# Editing a nanobody against a MazG domain protein

The target is a MazG nucleotide pyrophosphohydrolase domain-containing protein.

Target sequence: MSLADKMAEATYGAMELIVDELQAAEEKHPGWPSDPIHGTAIMVEEAGKATQAAIDCIYSDGDVERLRRMLARTGAMAVRALVNLEPAEQADNN

Starting nanobody, numbered sequentially along the chain: QVQLQESGGGSVQAGGSLKLSCAASGRPLGRYAVGWFRQAPGQDREFVATIRVSRIIYYADSVKGRFTISRDNAKNTGYLQMNSLKPEDTAVYYCAAKELLAPNTEEGYQYWGQGTQVTVSS

A model of the two together, with the target as the first chain:
Amino acid sequence: MSLADKMAEATYGAMELIVDELQAAEEKHPGWPSDPIHGTAIMVEEAGKATQAAIDCIYSDGDVERLRRMLARTGAMAVRALVNLEPAEQADNN
Amino acid sequence: QVQLQESGGGSVQAGGSLKLSCAASGRPLGRYAVGWFRQAPGQDREFVATIRVSRIIYYADSVKGRFTISRDNAKNTGYLQMNSLKPEDTAVYYCAAKELLAPNTEEGYQYWGQGTQVTVSS
Repeated sequence: MSLADKMAEATYGAMELIVDELQAAEEKHPGWPSDPIHGTAIMVEEAGKATQAAIDCIYSDGDVERLRRMLARTGAMAVRALVNLEPAEQADNN
Repeated sequence: QVQLQESGGGSVQAGGSLKLSCAASGRPLGRYAVGWFRQAPGQDREFVATIRVSRIIYYADSVKGRFTISRDNAKNTGYLQMNSLKPEDTAVYYCAAKELLAPNTEEGYQYWGQGTQVTVSS
């Protein structure tokens, strides 16, 4: 298997983890704030948890699977923010 | 799109083992979650096991500890090792593939093989 094939599989695997967290989040917490600052802050909160999980892996006996999950959640919240952002298509003349 | 072909079914006595294969063609299997499902006569099709693109694995409770799902993306093939077989495992076994964005349900599996019969006698 080529290096390009190995990178593609790893990328799809990471994207799958994000999609899994996205589906779980939409099921548990349907709805998203209309304020883009508030929506962005939700993603930043998950990024903070990911940062703490990474610190724990380095300086404490932290669980790498928790870090993986928090990174995937951060990606999922970014996707939710993008999906709920006002469409740019109306900017064809603006 | 991806075409799937099961093989390795057959008849065994209770307590026996079989290994099913799911050969994929047309597209790289490594971009799909692979699932195994089974259907006994007169019953609804039921989930058996899945191996995700990420390699995370889930099993139905009825097969945990007895069945092992795996994949070899270089050979474009998925596998289901079935040990300690029981008569209630008798069914047609199907492999299926799910695209990344499809729902994590049976309905999200868009591509299916033709099925292979597994018969476990007492």

All structures and changes in binding described here are computed predictions, not measurements.

## P103N+N104S

In the binder's CDR3, P103 grazes target Q23, while N104 hydrogen-bonds to target D20 and Q23. Predicted affinity is lower, so the starting design remains the parent. Neither new residue keeps a steady contact, although binder L100 gains target V19. Serine may be too short to replace the asparagine's bonds.

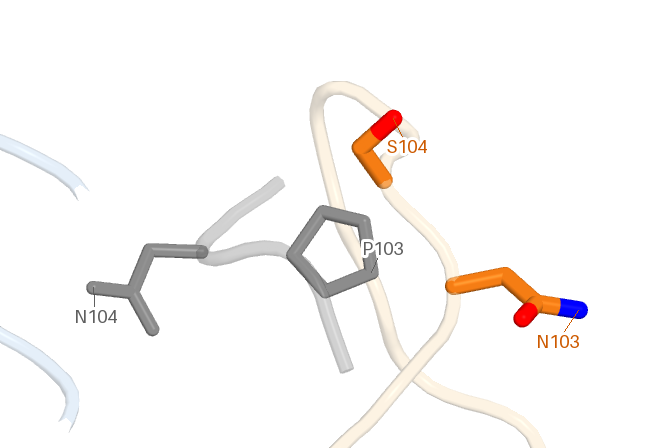
P103N+N104S with the old binder laid onto the new pose, old side chains gray and new ones orange; target residues, blue in these close-ups, are too distant to appear. In every panel, a dashed line is a polar contact in that particular model; some don't hold up in repeat predictions, and the text doesn't count them.

## I56L+N104D

Binder I56, in CDR2, brushes target L17, and N104 bonds to target D20 and Q23. The variant is predicted to impair binding and is dropped. L56 remains peripheral, while D104 only skims Q23. Aspartate lacks the amide's hydrogen-bond donor and is probably repelled by D20.

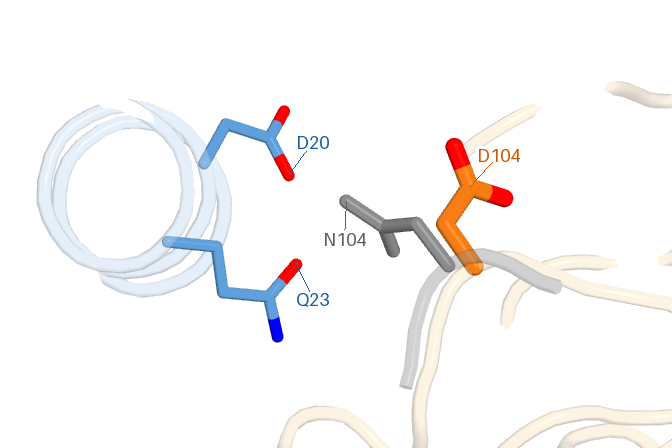
N104D with target D20 and Q23.

## R52W+L100I

Binder R52, in CDR2, forms salt bridges with target E16 and D20, and L100 rests against target Y12, M15 and E16. Predicted affinity is about the same, and the parent stays. W52 lies against both acids, while I100 keeps M15 and E16 but loses Y12. The broad ring may make up for the missing salt bridges.

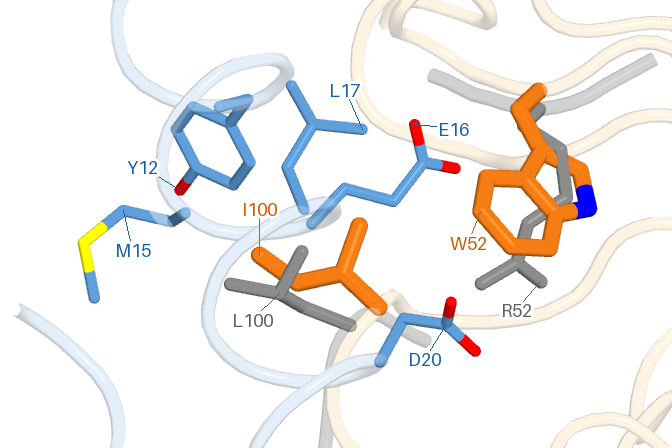
R52W+L100I with target Y12, M15, E16, L17 and D20.

## R52T+P103H

These edits replace the binder arginine that bridges target E16 and D20 and the proline beside target Q23. The result is a large predicted loss, and the variant is discarded. The model cannot place it reliably. Threonine has neither arginine's charge nor tryptophan's reach, but losing the proline could also unsettle CDR3.

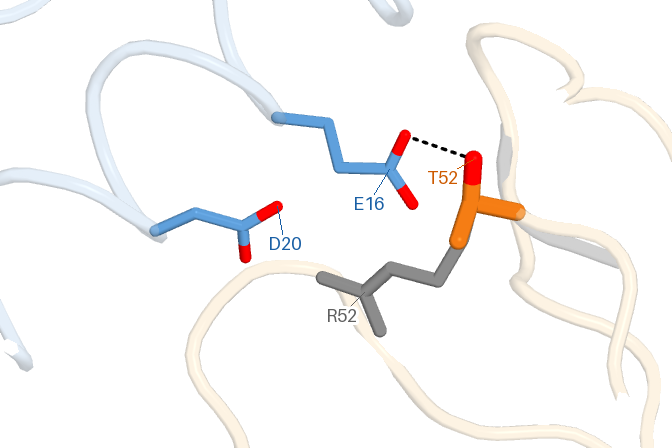
R52T with target E16 and D20.

## G30L+L100I

Binder G30, in CDR1, hardly reaches target E9, while L100 meets target Y12, M15 and E16. The pair is predicted to boost binding and becomes the parent. L30 lies against A8, E9 and Y12, and I100 trades M15 for V19. Binder R55 gains a salt bridge with target E9 and binder A74 reaches target M1, while binder N73 packs less against E9. Leucine plausibly covers helix surface that glycine left bare, though neither edit is tested alone.

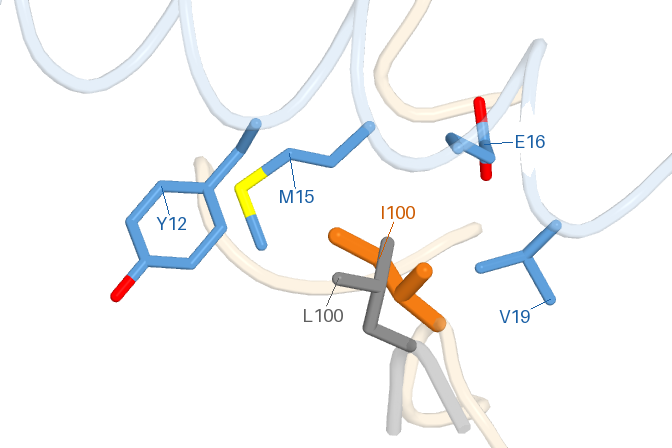
L100I with target Y12, M15, E16 and V19.

## R31H+I56L

Binder R31, in CDR1, leans on target Y12, and I56 sits at the edge of target L17. Predicted binding changes little, so the parent is retained. H31 keeps Y12, and L56 settles against L17. However, binder I100 exchanges target Y12 and V19 for M15, and binder N104 loses a hydrogen bond to target Q23. These shifts may cancel out.

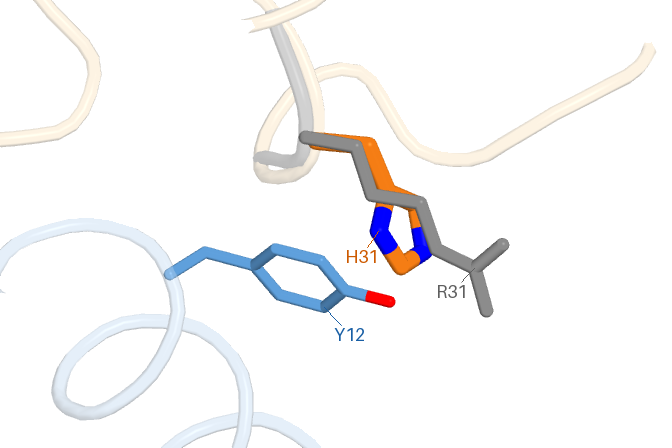
R31H with target Y12.

## V53I+R55Y

In CDR2, binder V53 contacts target Y12, G13 and E16, bonding to E16 through the backbone, and R55 pairs with target E9. Predicted affinity is higher, and both edits are carried forward. I53 keeps the valine's contacts, while Y55 both lies against E9 and hydrogen-bonds to it. Binder I100 regains target M15, and binder N104 loses a backbone bond to target Q23. The larger isoleucine and the aromatic ring probably fit the helix more closely, outweighing the lost salt bridge.

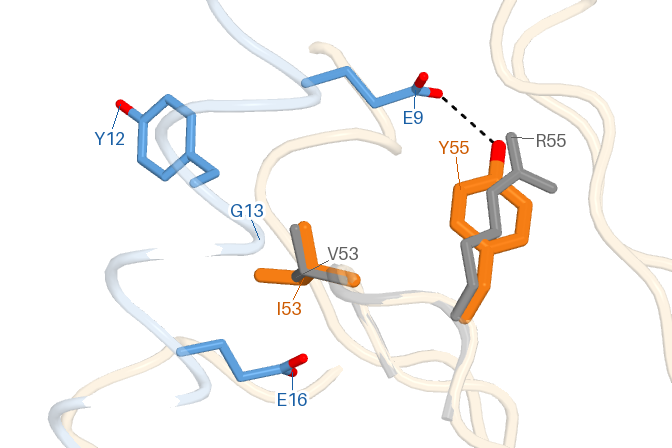
V53I+R55Y with target E9, Y12, G13 and E16.

## S54W+I100T

Binder S54, in CDR2, nestles against target G13 and L17 and hydrogen-bonds to E16, while I100 spans target Y12, M15, E16 and V19. This variant is far less likely to bind, by the model, and the parent stands. No dependable pose emerges. Tryptophan probably crowds the serine's close approach to the helix, and threonine offers less nonpolar surface than isoleucine.

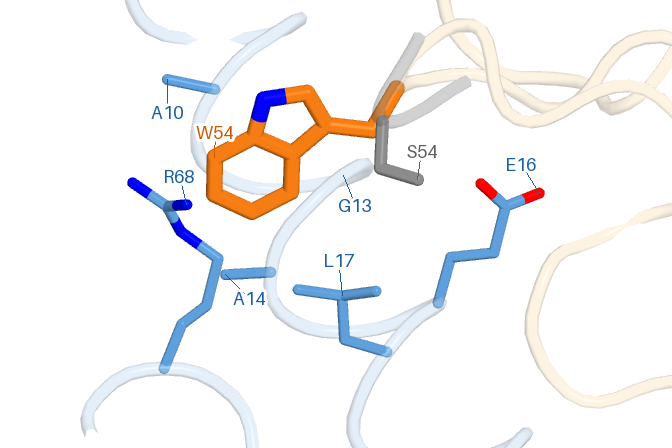
S54W with target residues including G13, E16 and L17.

## L30F+Y55G

Binder L30 covers target A8, E9 and Y12, and Y55 engages target E9. The edits are predicted to diminish binding and are not kept. F30 reaches the same residues as leucine, but G55 has no lasting contact, and binder N73 moves against E9. Removal of the tyrosine seems the likelier cause.

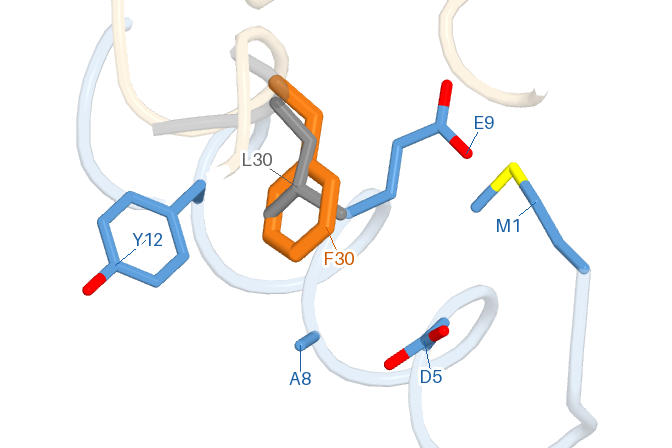
L30F with target M1, D5, A8, E9 and Y12.

## A33Q+I53K

Binder A33, in CDR1, lightly contacts target E16, and I53 lies over target Y12, G13 and E16. Predicted affinity is much lower, leaving the parent in place. The binding geometry becomes uncertain. Even on this acidic helix, lysine may be a poor fit for a snug, partly nonpolar site, and glutamine may need more room than alanine.

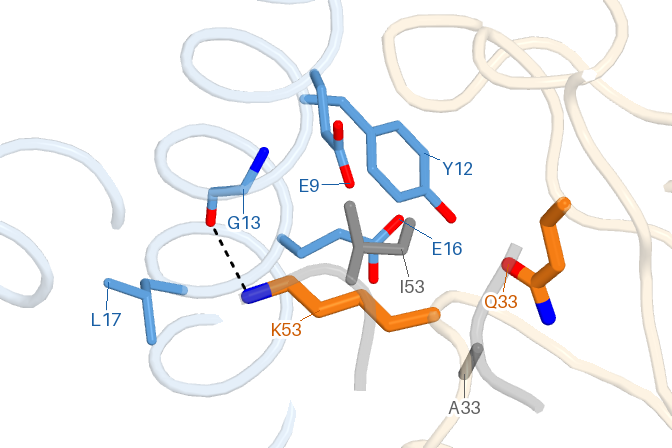
A33Q+I53K with target E9, Y12, G13, E16 and L17.

## R52S+Y55R

Binder R52 bridges target E16 and D20, while Y55 rests on and bonds to target E9. The outcome is a predicted loss, and the parent is unchanged. S52 hydrogen-bonds to E16 but misses D20, and R55 restores its earlier salt bridge with E9. That bridge apparently cannot offset the shorter reach at 52 and the missing ring at 55.

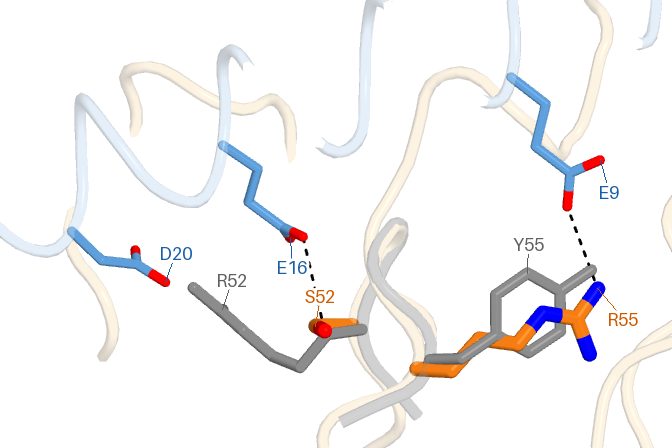
R52S+Y55R with target E9, E16 and D20.

## R52L+I56Q

Here the binder gives up the arginine paired with target E16 and D20 and the isoleucine bordering target L17. The variant is predicted to impair binding severely and is set aside. L52 touches only E16, and Q56 stays marginal. Leucine probably leaves the acids without a charged partner while lacking the breadth to cover both, as tryptophan does.

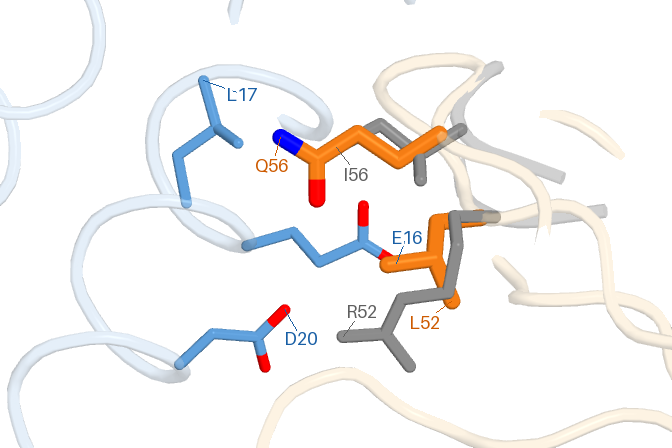
R52L+I56Q with target E16, L17 and D20.

## R31F+I100L

Binder R31 contacts target Y12, and I100 covers target Y12, M15, E16 and V19. The model finds no clear difference in binding, and the parent stays. Both replacements keep those contacts. Binder L30 shifts from target Y12 toward D5, and binder L101 loses target V19. Position 31 seems not to need its charge, and position 100 appears to accept either isomer.

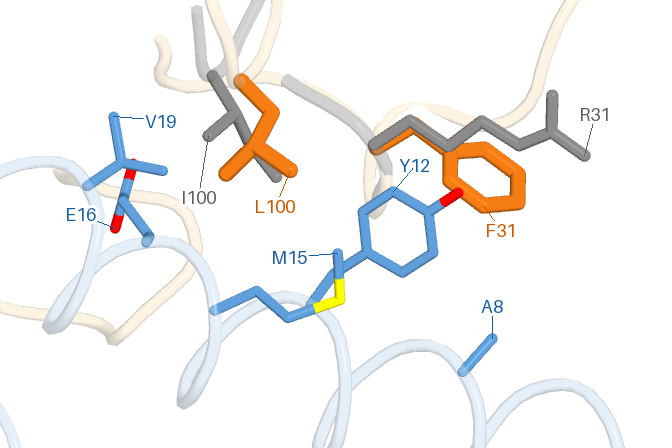
R31F+I100L with target A8, Y12, M15, E16 and V19.

## P103I+N104S

Binder P103 lies at the fringe of target Q23, and N104 bonds to target D20 and Q23. Predicted affinity is sharply lower, so neither edit is adopted. Both new residues lack stable contacts. This echoes the first variant, though the lost hydrogen bonds cannot be separated from any loop stiffness lost with the proline.

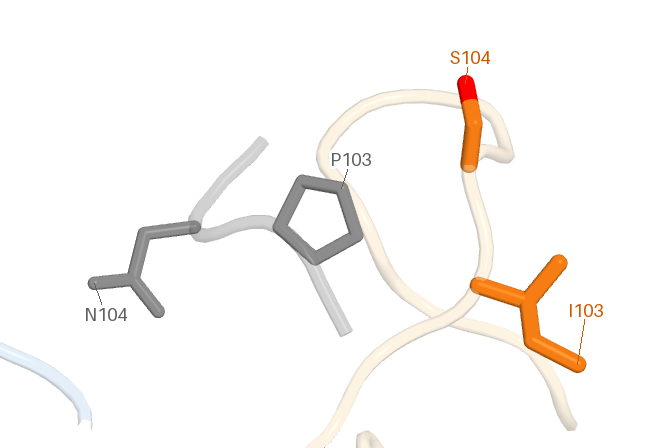
P103I+N104S with the old binder laid onto the new pose and no target residue near enough to draw.

## L30G+S54G

Binder L30 contacts target A8, E9 and Y12, while S54 meets target G13 and L17 and bonds to E16 through both side chain and backbone. Together the edits are predicted to diminish binding greatly, and the parent is kept. G30 loses its hold, and G54 retains only the backbone bond. Binder Y55 also releases target E9, and binder A74 leaves target M1, suggesting that the removed side chains help seat other residues.

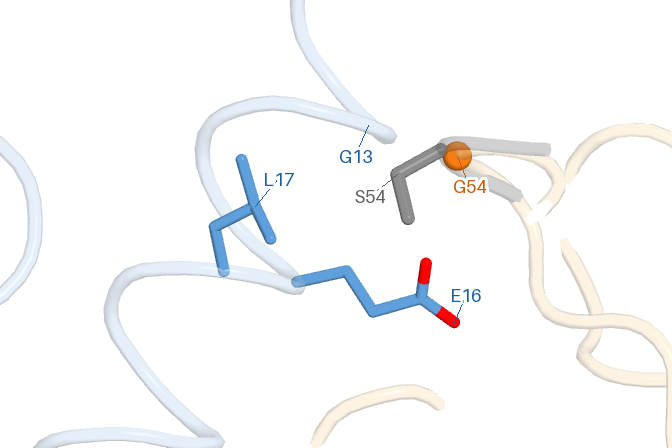
S54G with target G13, E16 and L17.

## L30E+I53T

Binder L30 and I53 flank target Y12, with L30 also meeting A8 and E9, and I53 meeting G13 and E16. A large predicted loss follows, and the variant is dropped. Its placement is unreliable. Glutamate would bring negative charge near target D5 and E9, and threonine would shrink the nonpolar contact, so either could contribute.

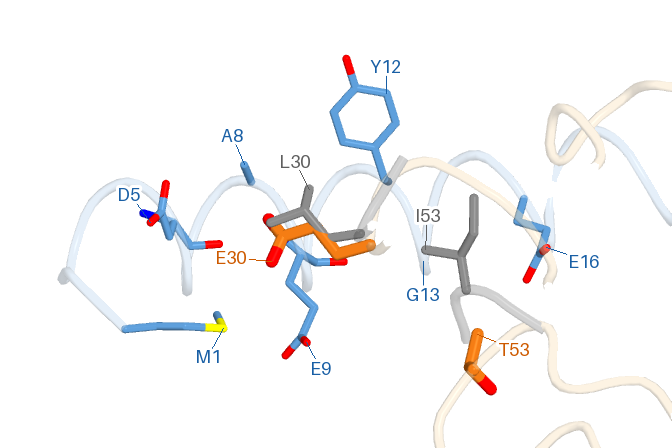
L30E+I53T laid onto the earlier design's pose, with target residues including D5, E9, Y12 and E16.

## A33K+A102T

Binder A33 just reaches target E16, and A102, in CDR3, just reaches target Q23. By the model, the variant is much less likely to bind, and the parent remains. No trustworthy pose is found, and such faint original contacts do not explain the drop. Larger side chains may disturb the binder's own loops.

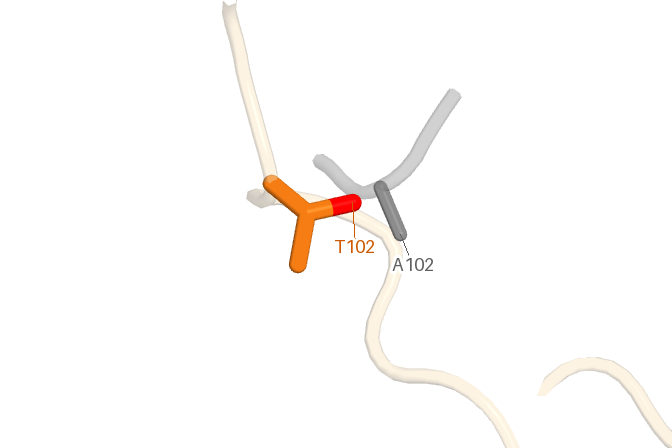
A102T, with no target residue close enough to show.

## What this target wants from a binder

The best design carries G30L+V53I+R55Y+L100I. Its predicted affinity is far higher than that of the start, and its modelled interface is moderately confident.

Final sequence: QVQLQESGGGSVQAGGSLKLSCAASGRPLLRYAVGWFRQAPGQDREFVATIRISYIIYYADSVKGRFTISRDNAKNTGYLQMNSLKPEDTAVYYCAAKEILAPNTEEGYQYWGQGTQVTVSS

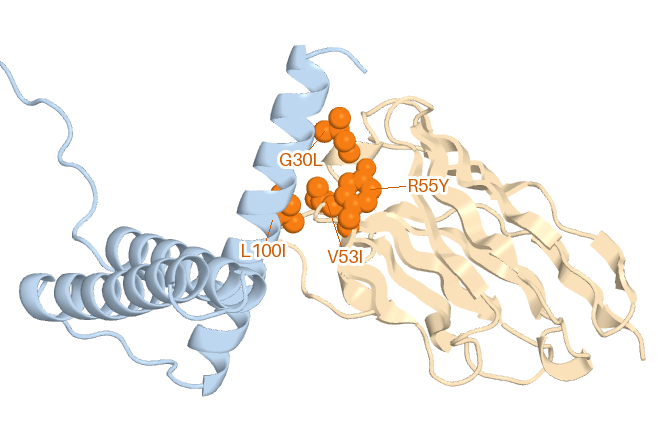
The final complex, with the target pale blue, the binder pale orange and side chains that differ from the start as orange spheres.

The predictions favor nonpolar cover along the target helix: leucine at binder position 30 over A8, E9 and Y12, isoleucine at 53 over Y12 and G13, and isoleucine or leucine at 100 over M15 and V19, supported by binder L101. Binder positions 31 and 56 appear tolerant of the aromatic and leucine replacements tried there, respectively.

The target's acids are best met by partners that fit their shape. The model favors binder Y55 at E9, the small hydroxyl of binder S54 at E16, and the amide of binder N104 at D20 and Q23. Binder position 52 seems to need enough reach for both E16 and D20, which arginine or tryptophan provides.

Because the edits come in pairs, individual blame is uncertain. Still, the predictions argue against acids at binder positions 30 and 104, polar residues at 53, bulk at 33 and 54, shorter side chains at 52, glycine at 30, 54 or 55, and replacing P103 and N104 together.